User: Which surface of Bacillota ThiS, a thiamine biosynthesis protein, does this nanobody cover?

Target: MVTINGTNIDAAGMQLRQYLEQQGLHAGCIAIELNGHIVPRSTYDTVTLTDGDSVEIVHFVGGG

Starting nanobody: QVQLVESGGGLVQAGGSLRLSCAASGFSISNLIVGWYRQAPGKQRELVAAIDSRGNTAYADFVEGRFTISRGNAKNTVYLQMNSLSVEDTAVYYCATSRRGRGLSEPDYWGQGTQVTVSS

This is the structural model for those sequences.
Amino acid sequence: MVTINGTNIDAAGMQLRQYLEQQGLHAGCIAIELNGHIVPRSTYDTVTLTDGDSVEIVHFVGGG
Amino acid sequence: QVQLVESGGGLVQAGGSLRLSCAASGFSISNLIVGWYRQAPGKQRELVAAIDSRGNTAYADFVEGRFTISRGNAKNTVYLQMNSLSVEDTAVYYCATSRRGRGLSEPDYWGQGTQVTVSS
């Protein structure tokens, strides 16, 4: 299980970019923290979510 | 006591530059994500930039290369260099962090804020 924004999600083994595409999240509109570190956008294709990962996805607010 | 203190705000003409500082006391920020946020009158607080302990950064799209976040761990301080300012950048700027390592979505500690006013 992977914790994403405080919710347990069955996403272990999924590439981060694949998860974002499934959720309809655009890379230019978000910032991502993985296990206490910022994930550079250039690595979205190479990061694989693993069991026990903690992910925070923060929007740069659509009105902001 | 644990606190964050912002400084460096002020009045500046459009096209100008300011450098904001966020100094931590009572705890070390060297292993934490620190973010700069802003809130203009009548708007929601928004994330501007963030930096982690490894130097990885994130910037809101509206920054578009005009702002640079950096850290000075020897001074326990995080900086925001703001160039090419426009009136749309007028806001109170806050730094924030979380001591539990989840500093982007739900920061636990906020500074008092520093006013940035850009005149045309």
């Amino acid at each position: 299980m992977v914790t994403i924004n405080g919710t347990n999600i069955d996403a272990a083994g999924m590439q981060l970019r694949q998860y974002l595409e499934q959720q309809g999240l655009h890379a230019g509109c978000i910032a991502i923290e993985l296990n206490g570190h910022i994930v550079p956008r250039s690595t979205y294709d190479t990061v694989t979510l693993t069991d026990g990962d903690s992910v925070e996805i923060v929007h740069f607010v659509g009105g902001g | 006591q644990v606190q964050l203190v912002e400084s460096g705000g002020g009045l500046v003409q459009a096209g100008g530059s300011l450098r904001l500082s966020c100094a931590a006391s009572g705890f070390s920020i060297s292993n934490l994500i620190v973010g700069w946020y802003r809130q203009a009158p009548g708007k929601q607080r928004e994330l501007v930039a963030a930096i982690d302990s490894r130097g990885n950064t994130a910037y809101a799209d509206f920054v578009e290369g005009r702002f640079t976040i950096s850290r000075g761990n020897a001074k326990n301080t995080v900086y925001l260099q703001m160039n090419s300012l426009s009136v749309e950048d007028t806001a109170v700027y806050y730094c924030a962090t979380s001591r539990r390592g989840r500093g982007l979505s739900e920061p636990d500690y906020w500074g008092q804020g520093t006013q940035v006013t850009v005149s045309s």

Expert: It covers the target's strand residues Glu33, Glu56 and Val58, and loop residues including His37, Ile38 and Phe60. Numbering is sequential along each chain, not by an antibody scheme. All structures and outcomes here come from computation, not experiment.

User: With that nanobody as the baseline, what do Asp52Val, Thr57Phe and Ser105Arg do?

Expert: Together they underperform in silico. In the baseline, binder Asp52 hydrogen-bonds to the backbone of target Ile38, and binder Ser105 to target Glu56. Valine's side chain cannot hydrogen-bond, but without a reliable pose the cause is uncertain.

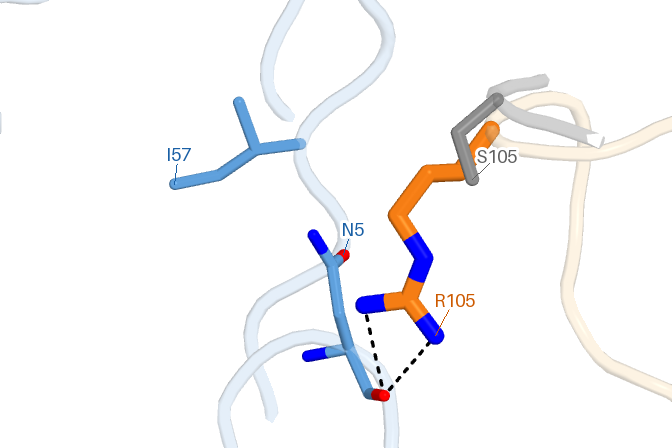
Ser105Arg, with the old binder overlaid on the new pose, shows the old side chain in gray, the new in orange, and target Asn5 and Ile57 in blue. In every panel, a dashed line is a polar contact in that particular model; the discussion ignores those that don't recur across predictions.

User: What about Arg102Asn in CDR3?

Expert: Predicted binding is essentially unchanged, and a tie leaves the baseline in place. Arginine rests against target Glu56, while the shorter asparagine only grazes it, so that contact seems dispensable here.

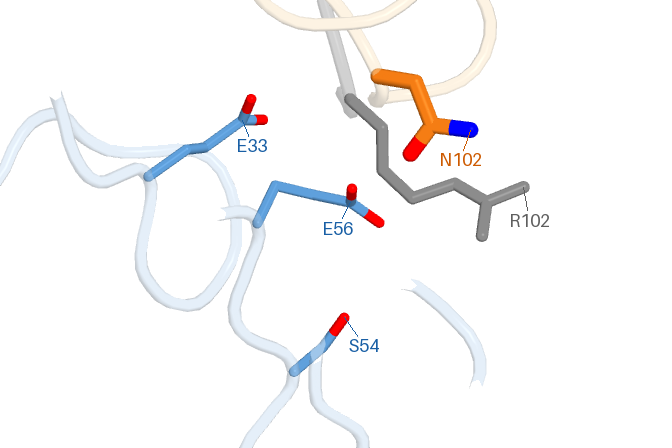
Arg102Asn is shown with target Glu33, Ser54 and Glu56.

User: And Gly101Arg with Arg102Gly?

Expert: The pair matches the baseline in silico. Position 102 trades packing against target Glu56 for a backbone hydrogen bond to target Glu33, and the new arginine meets target Asn35. Gains and losses may cancel.

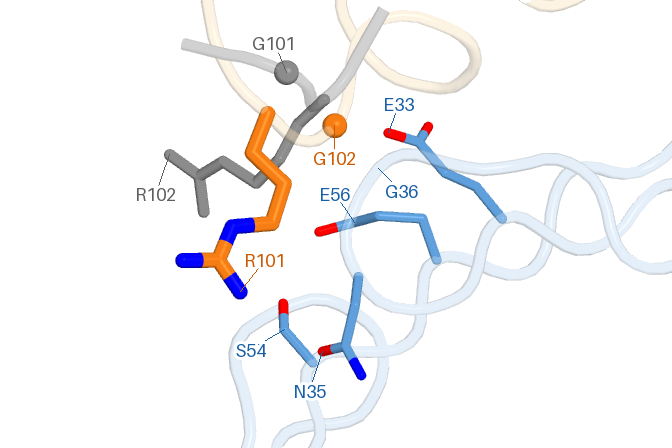
Gly101Arg and Arg102Gly appear with target Glu33, Asn35 and Glu56.

User: How do Asp52Glu, Ser53Met and Thr57Ser fare?

Expert: These CDR2 mutations are predicted to impair binding. Binder Ser53 and Thr57 hardly reach the target. Glutamate keeps aspartate's charge but may be too long for its hydrogen bond, though no dependable pose confirms this.

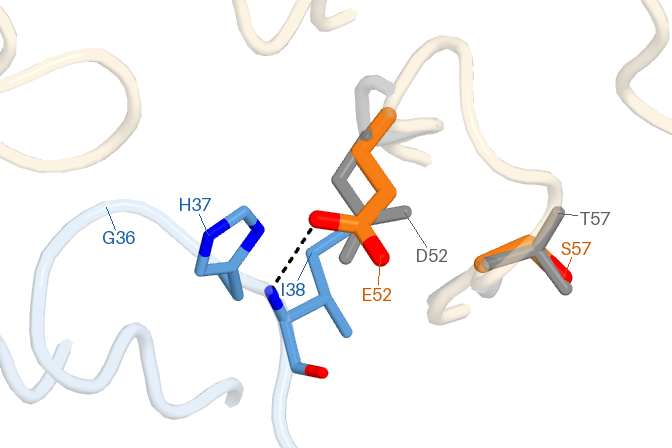
Asp52Glu and Thr57Ser are drawn with target Gly36, His37 and Ile38.

User: What happens with Asp52Arg and Arg54Gln?

Expert: They underperform badly in silico. Both original residues lie against target His37, and the variant has no trustworthy pose. A long cation replacing a short acid could disrupt this patch, but neither mutation is isolated.

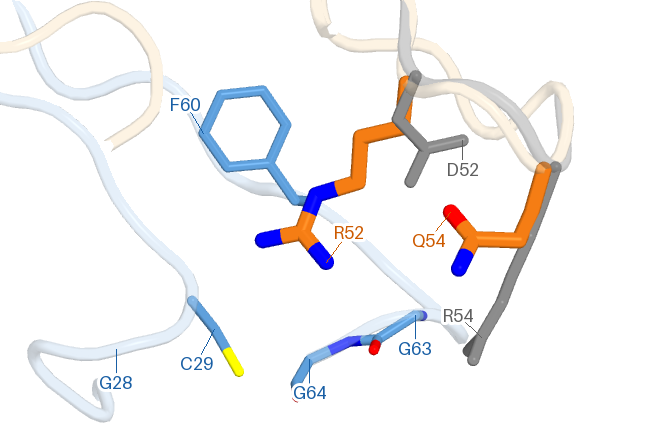
Asp52Arg and Arg54Gln appear with target Gly28, Cys29 and Phe60, the old binder overlaid on the new pose.

User: And Ser105His alone?

Expert: It performs like the baseline in silico. The larger ring gives up serine's hydrogen bond to target Glu56 but lies against that residue and target Asn5, apparently an even exchange.

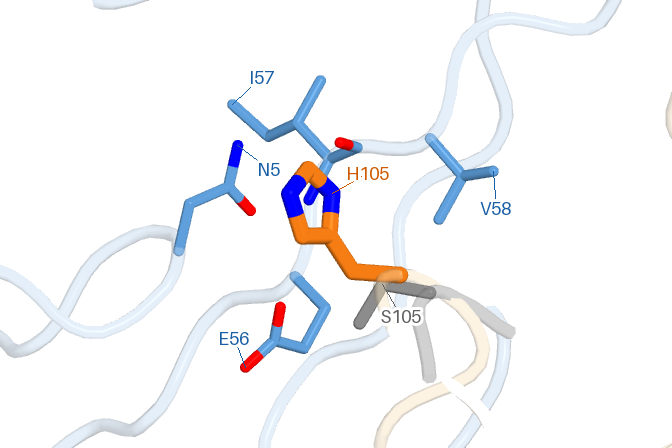
Ser105His is shown with target Asn5, Glu56, Ile57 and Val58.

User: What about Asp52Asn with Tyr59Gly?

Expert: This round is predicted to impair binding severely. Asparagine removes the charge beside target Ile38, while glycine may loosen CDR2 by replacing a tyrosine that only brushes the target. With the pose uncertain, either could be responsible.

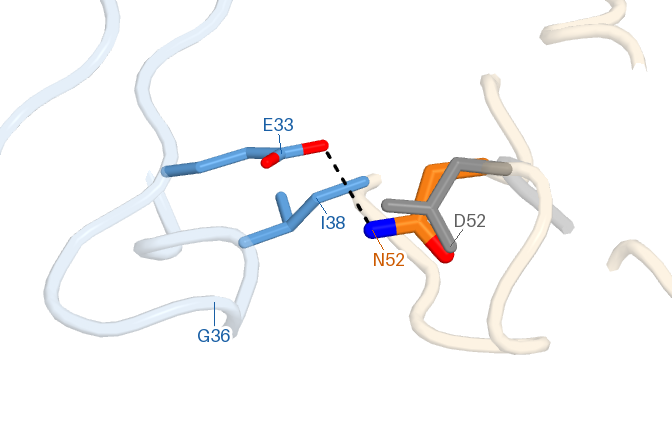
Asp52Asn appears with target Glu33, Gly36 and Ile38, the old binder overlaid on the new pose.

User: How about Asp52Glu with Asn56His?

Expert: The combination underperforms in silico. Binder Asn56 ordinarily sits against target Ile38 and Pro40. No reliable pose emerges, but both glutamate variants lose ground, suggesting that charge alone is insufficient at position 52.

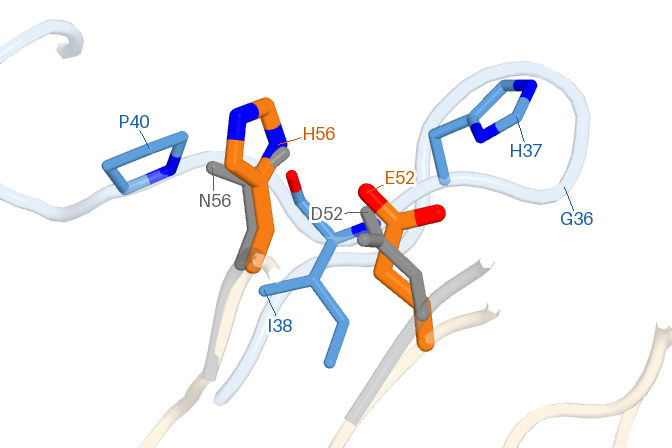
Asp52Glu and Asn56His are drawn with target His37, Ile38 and Pro40.

User: What do Arg54Lys, Tyr59Arg and Arg102Ala do?

Expert: They leave predicted binding about level. Lysine still meets target His37, position 59 gains a backbone hydrogen bond to target Arg41, and alanine loses the packing against target Glu56. These positions seem tolerant in this baseline.

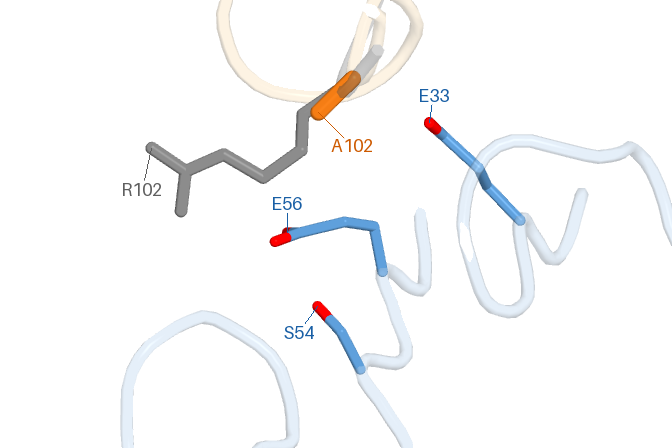
Arg102Ala is shown with target Glu33, Ser54 and Glu56.

User: And Asn56Leu?

Expert: It ties in silico. Leucine only skims target Ile38, so asparagine's packing there and against target Pro40 probably contributes little.

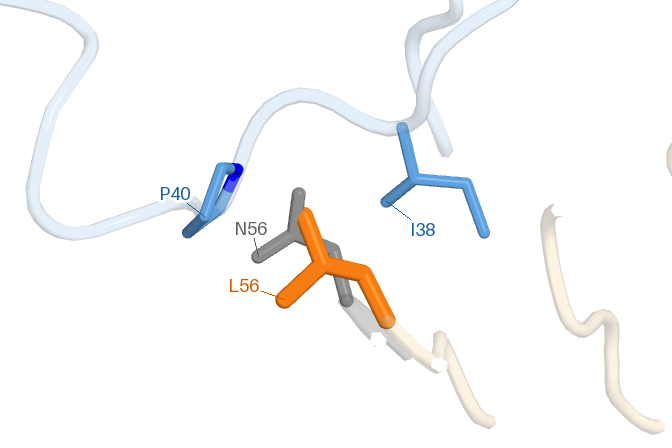
Asn56Leu appears with target Ile38 and Pro40.

User: What comes of Arg99Ile with Ser105Thr?

Expert: Predicted binding hardly moves. Neither residue at binder position 99 holds a steady target contact. Threonine keeps serine's hydroxyl and its bond to target Glu56, and touches target Val58 as binder Leu104 lets go of it.

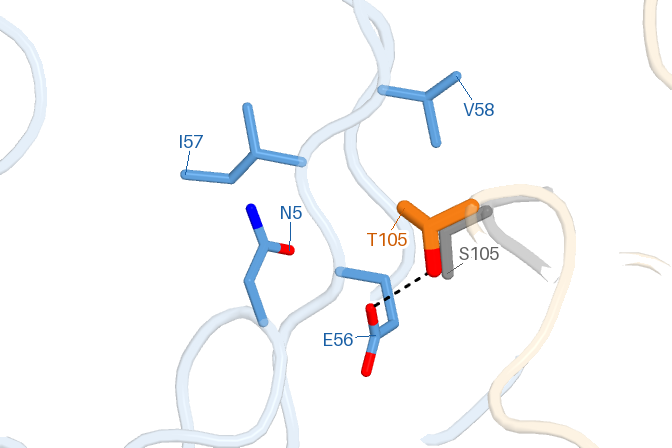
Ser105Thr is drawn with target Asn5, Glu56, Ile57 and Val58.

User: And Arg54Leu?

Expert: The result is a draw in silico, so the starting nanobody remains the baseline. Leucine leans on target His37 as arginine and lysine do, suggesting that this contact needs no positive charge.

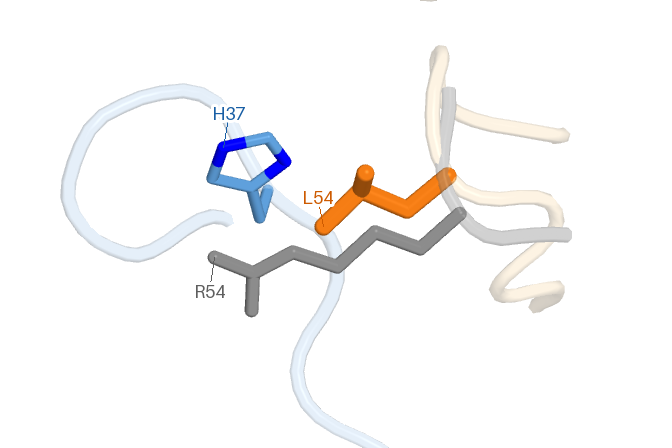
Arg54Leu is shown with target His37.

User: How does Asp52Ala with Gly103Lys turn out?

Expert: The pair underperforms by a wide margin in silico. Alanine's methyl group cannot replace aspartate's hydrogen bond to target Ile38, and lysine adds bulk where a CDR3 glycine just reaches target Glu33. The pose is too uncertain to separate the two effects.

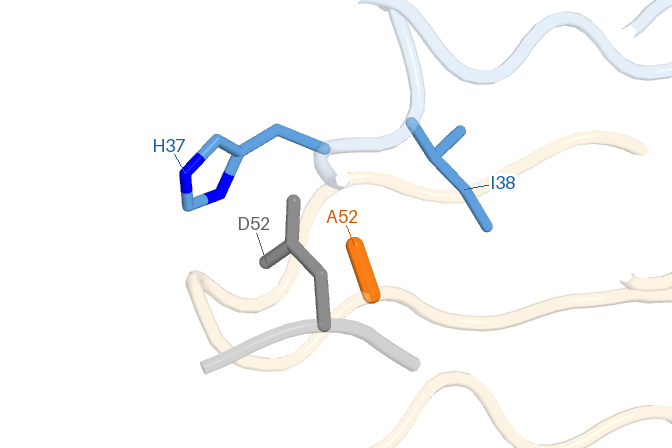
Asp52Ala appears with target His37 and Ile38.

User: What about Ile51Val, Ala58Arg and Ser105His?

Expert: This trio outperforms in silico and becomes the baseline. Where alanine scarcely reaches the target, binder Arg58 in CDR2 hydrogen-bonds to the backbone of target Ala27 and Ile30 and rests on target Phe60, despite the like charge of target Arg41 nearby. Binder Val51 stays peripheral, and His105 again meets target Asn5 and Glu56. The binder's framework residues Gln44 and Glu46 also reach target Val61.

Since Ser105His alone is neutral, arginine is the likeliest contributor, its guanidinium being well suited to backbone carbonyls, but this round does not isolate it.

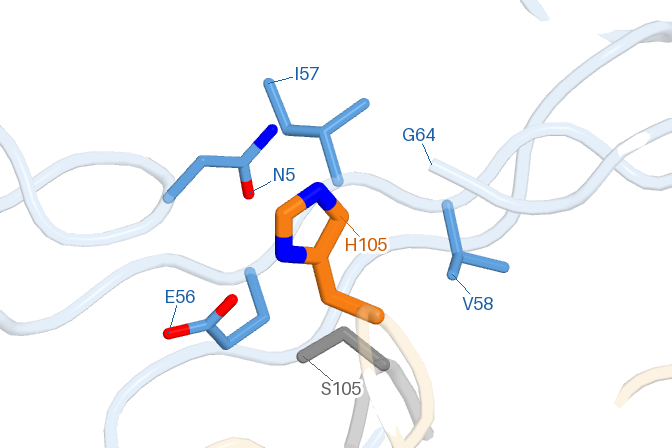
Ser105His is drawn with target Asn5, Glu56, Ile57, Val58 and Gly64.

User: What do Ile33Ser and Arg100Ser do on that baseline?

Expert: They are predicted to improve binding, and both carry forward. In CDR1, isoleucine lies against target Glu33 and Ile38, whereas serine hydrogen-bonds to that glutamate. A hydroxyl plausibly suits a carboxylate better than a hydrocarbon does. Binder position 100 has no lasting target contact before or after, though an indirect effect remains possible. Elsewhere, binder Tyr37 and Trp110 settle against target Gly64 and binder His105 reaches target Ile57, while binder Glu46 leaves target Val61.

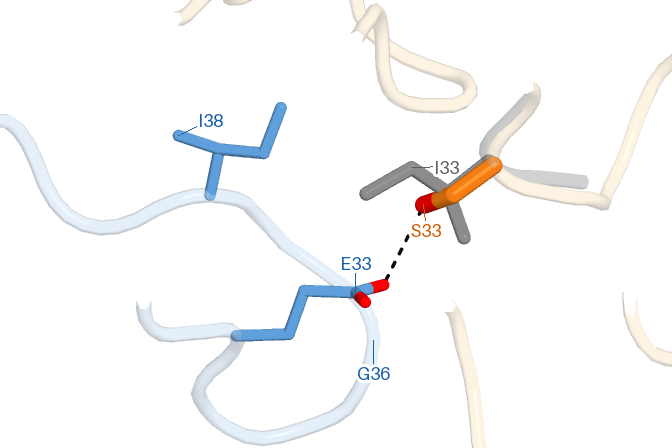
Ile33Ser is shown with target Glu33, Gly36 and Ile38.

User: And Arg58Lys?

Expert: This single mutation underperforms sharply in silico. Arginine bridges the backbone of target Ala27 and Ile30, while the lysine variant has no credible pose. Both are positive, so arginine's contribution probably comes from its flat guanidinium, which reaches farther and offers more hydrogen-bond donors than lysine's amine.

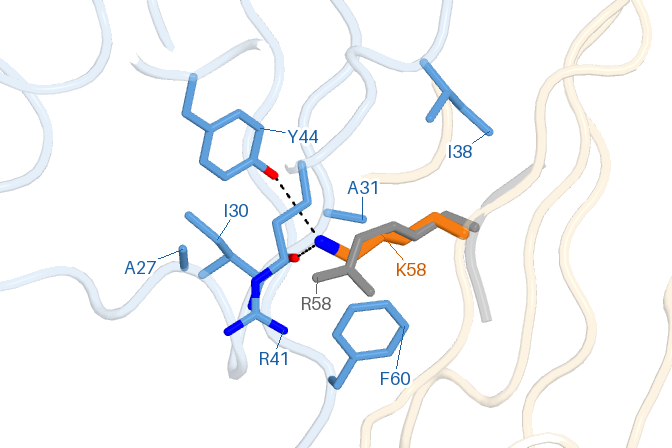
Arg58Lys appears with target Ala27, Ile30, Ile38, Arg41 and Phe60.

User: What about Tyr59Asp?

Expert: It outperforms in silico and joins the baseline. Tyrosine and aspartate alike only graze target Phe60 from this CDR2 position, and the one gain is binder Leu47 resting against target Val58. The contacts do not clearly explain the result.

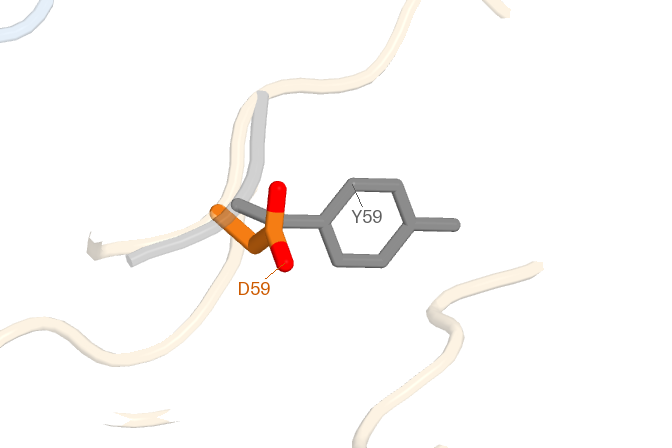
Tyr59Asp is shown with no target residue near enough to draw.

User: How does Asp52Ser fare alone?

Expert: It is predicted to impair binding greatly. Serine still lies against target His37 and Ile38 but loses the hydrogen bond to the latter's backbone. Binder Asn56 bonds to that backbone instead, apparently without compensating. Binder Arg58 also loses contact with target Ile38, and binder Tyr37 and Trp110 with target Gly64. This round isolates position 52 and agrees with every earlier replacement there, suggesting that the site needs both aspartate's length and its carboxylate.

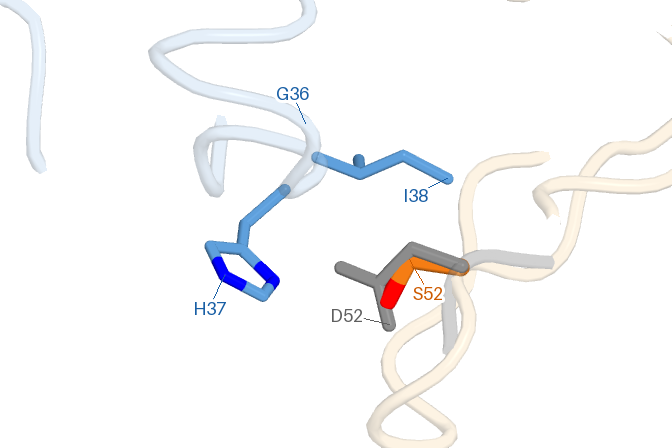
Asp52Ser is drawn with target Gly36, His37 and Ile38.

User: And Arg102Tyr?

Expert: It underperforms heavily in silico. In this baseline, binder Arg102 forms a salt bridge with target Glu56 and hydrogen-bonds to the backbone of target Asn5. Tyrosine does neither, and binder His105 also loses its hydrogen bond to target Glu56. The starting nanobody tolerates asparagine, glycine or alanine here, perhaps because its arginine makes neither of these polar contacts, although tyrosine's bulk could also matter.

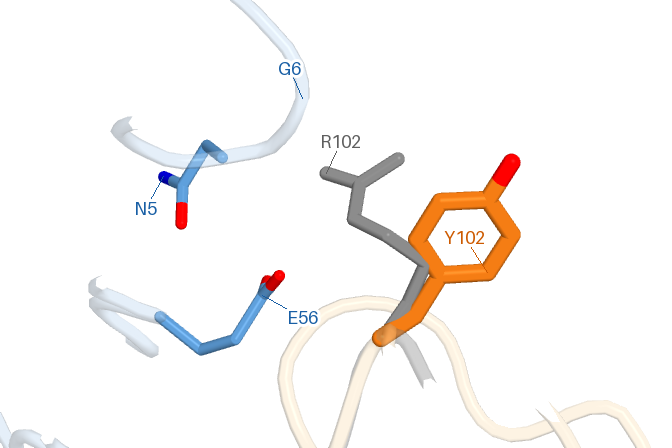
Arg102Tyr appears with target Asn5, Gly6 and Glu56.

User: Which design is best overall?

Expert: It is the baseline carrying Ile33Ser, Ile51Val, Ala58Arg, Tyr59Asp, Arg100Ser and Ser105His. It far outperforms the starting nanobody in silico, and its interface is predicted with moderate confidence.

Final nanobody: QVQLVESGGGLVQAGGSLRLSCAASGFSISNLSVGWYRQAPGKQRELVAAVDSRGNTRDADFVEGRFTISRGNAKNTVYLQMNSLSVEDTAVYYCATSRSGRGLHEPDYWGQGTQVTVSS

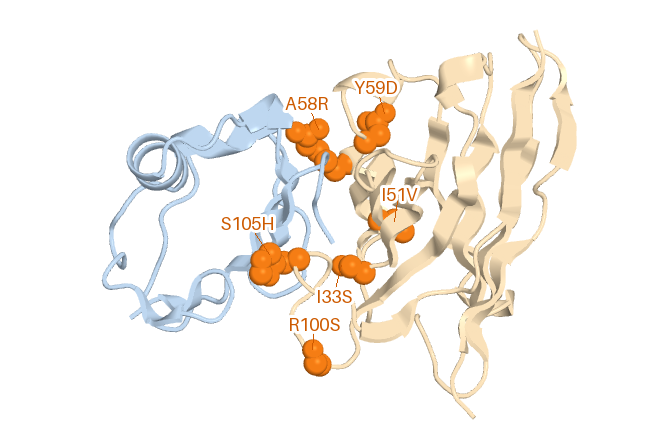
The whole final complex shows the target in pale blue and the binder in pale orange, with side chains that differ from the start as orange spheres.

User: What does this target want from a binder?

Expert: The predictions favor two CDR2 anchors that hydrogen-bond to the target's backbone: binder Asp52 at target Ile38, and binder Arg58 at target Ala27 and Ile30. They also favor polar partners for the target's acids, with binder Arg102 and His105 at target Glu56 and, probably, a small hydroxyl side chain at binder position 33 for target Glu33. The framework holds the target's tail, from Phe60 to Gly64, through binder Tyr37, Gln44, Arg45, Leu47 and Trp110, while binder Asp61 pairs with target Arg41. Aspartate is preferred to tyrosine at binder position 59, for unclear reasons.

Binder positions 54 and 56 appear more forgiving, at least in the starting nanobody. The predictions argue against replacing binder Asp52, even conservatively, against lysine at position 58, and against tyrosine at position 102 once its salt bridge is in place.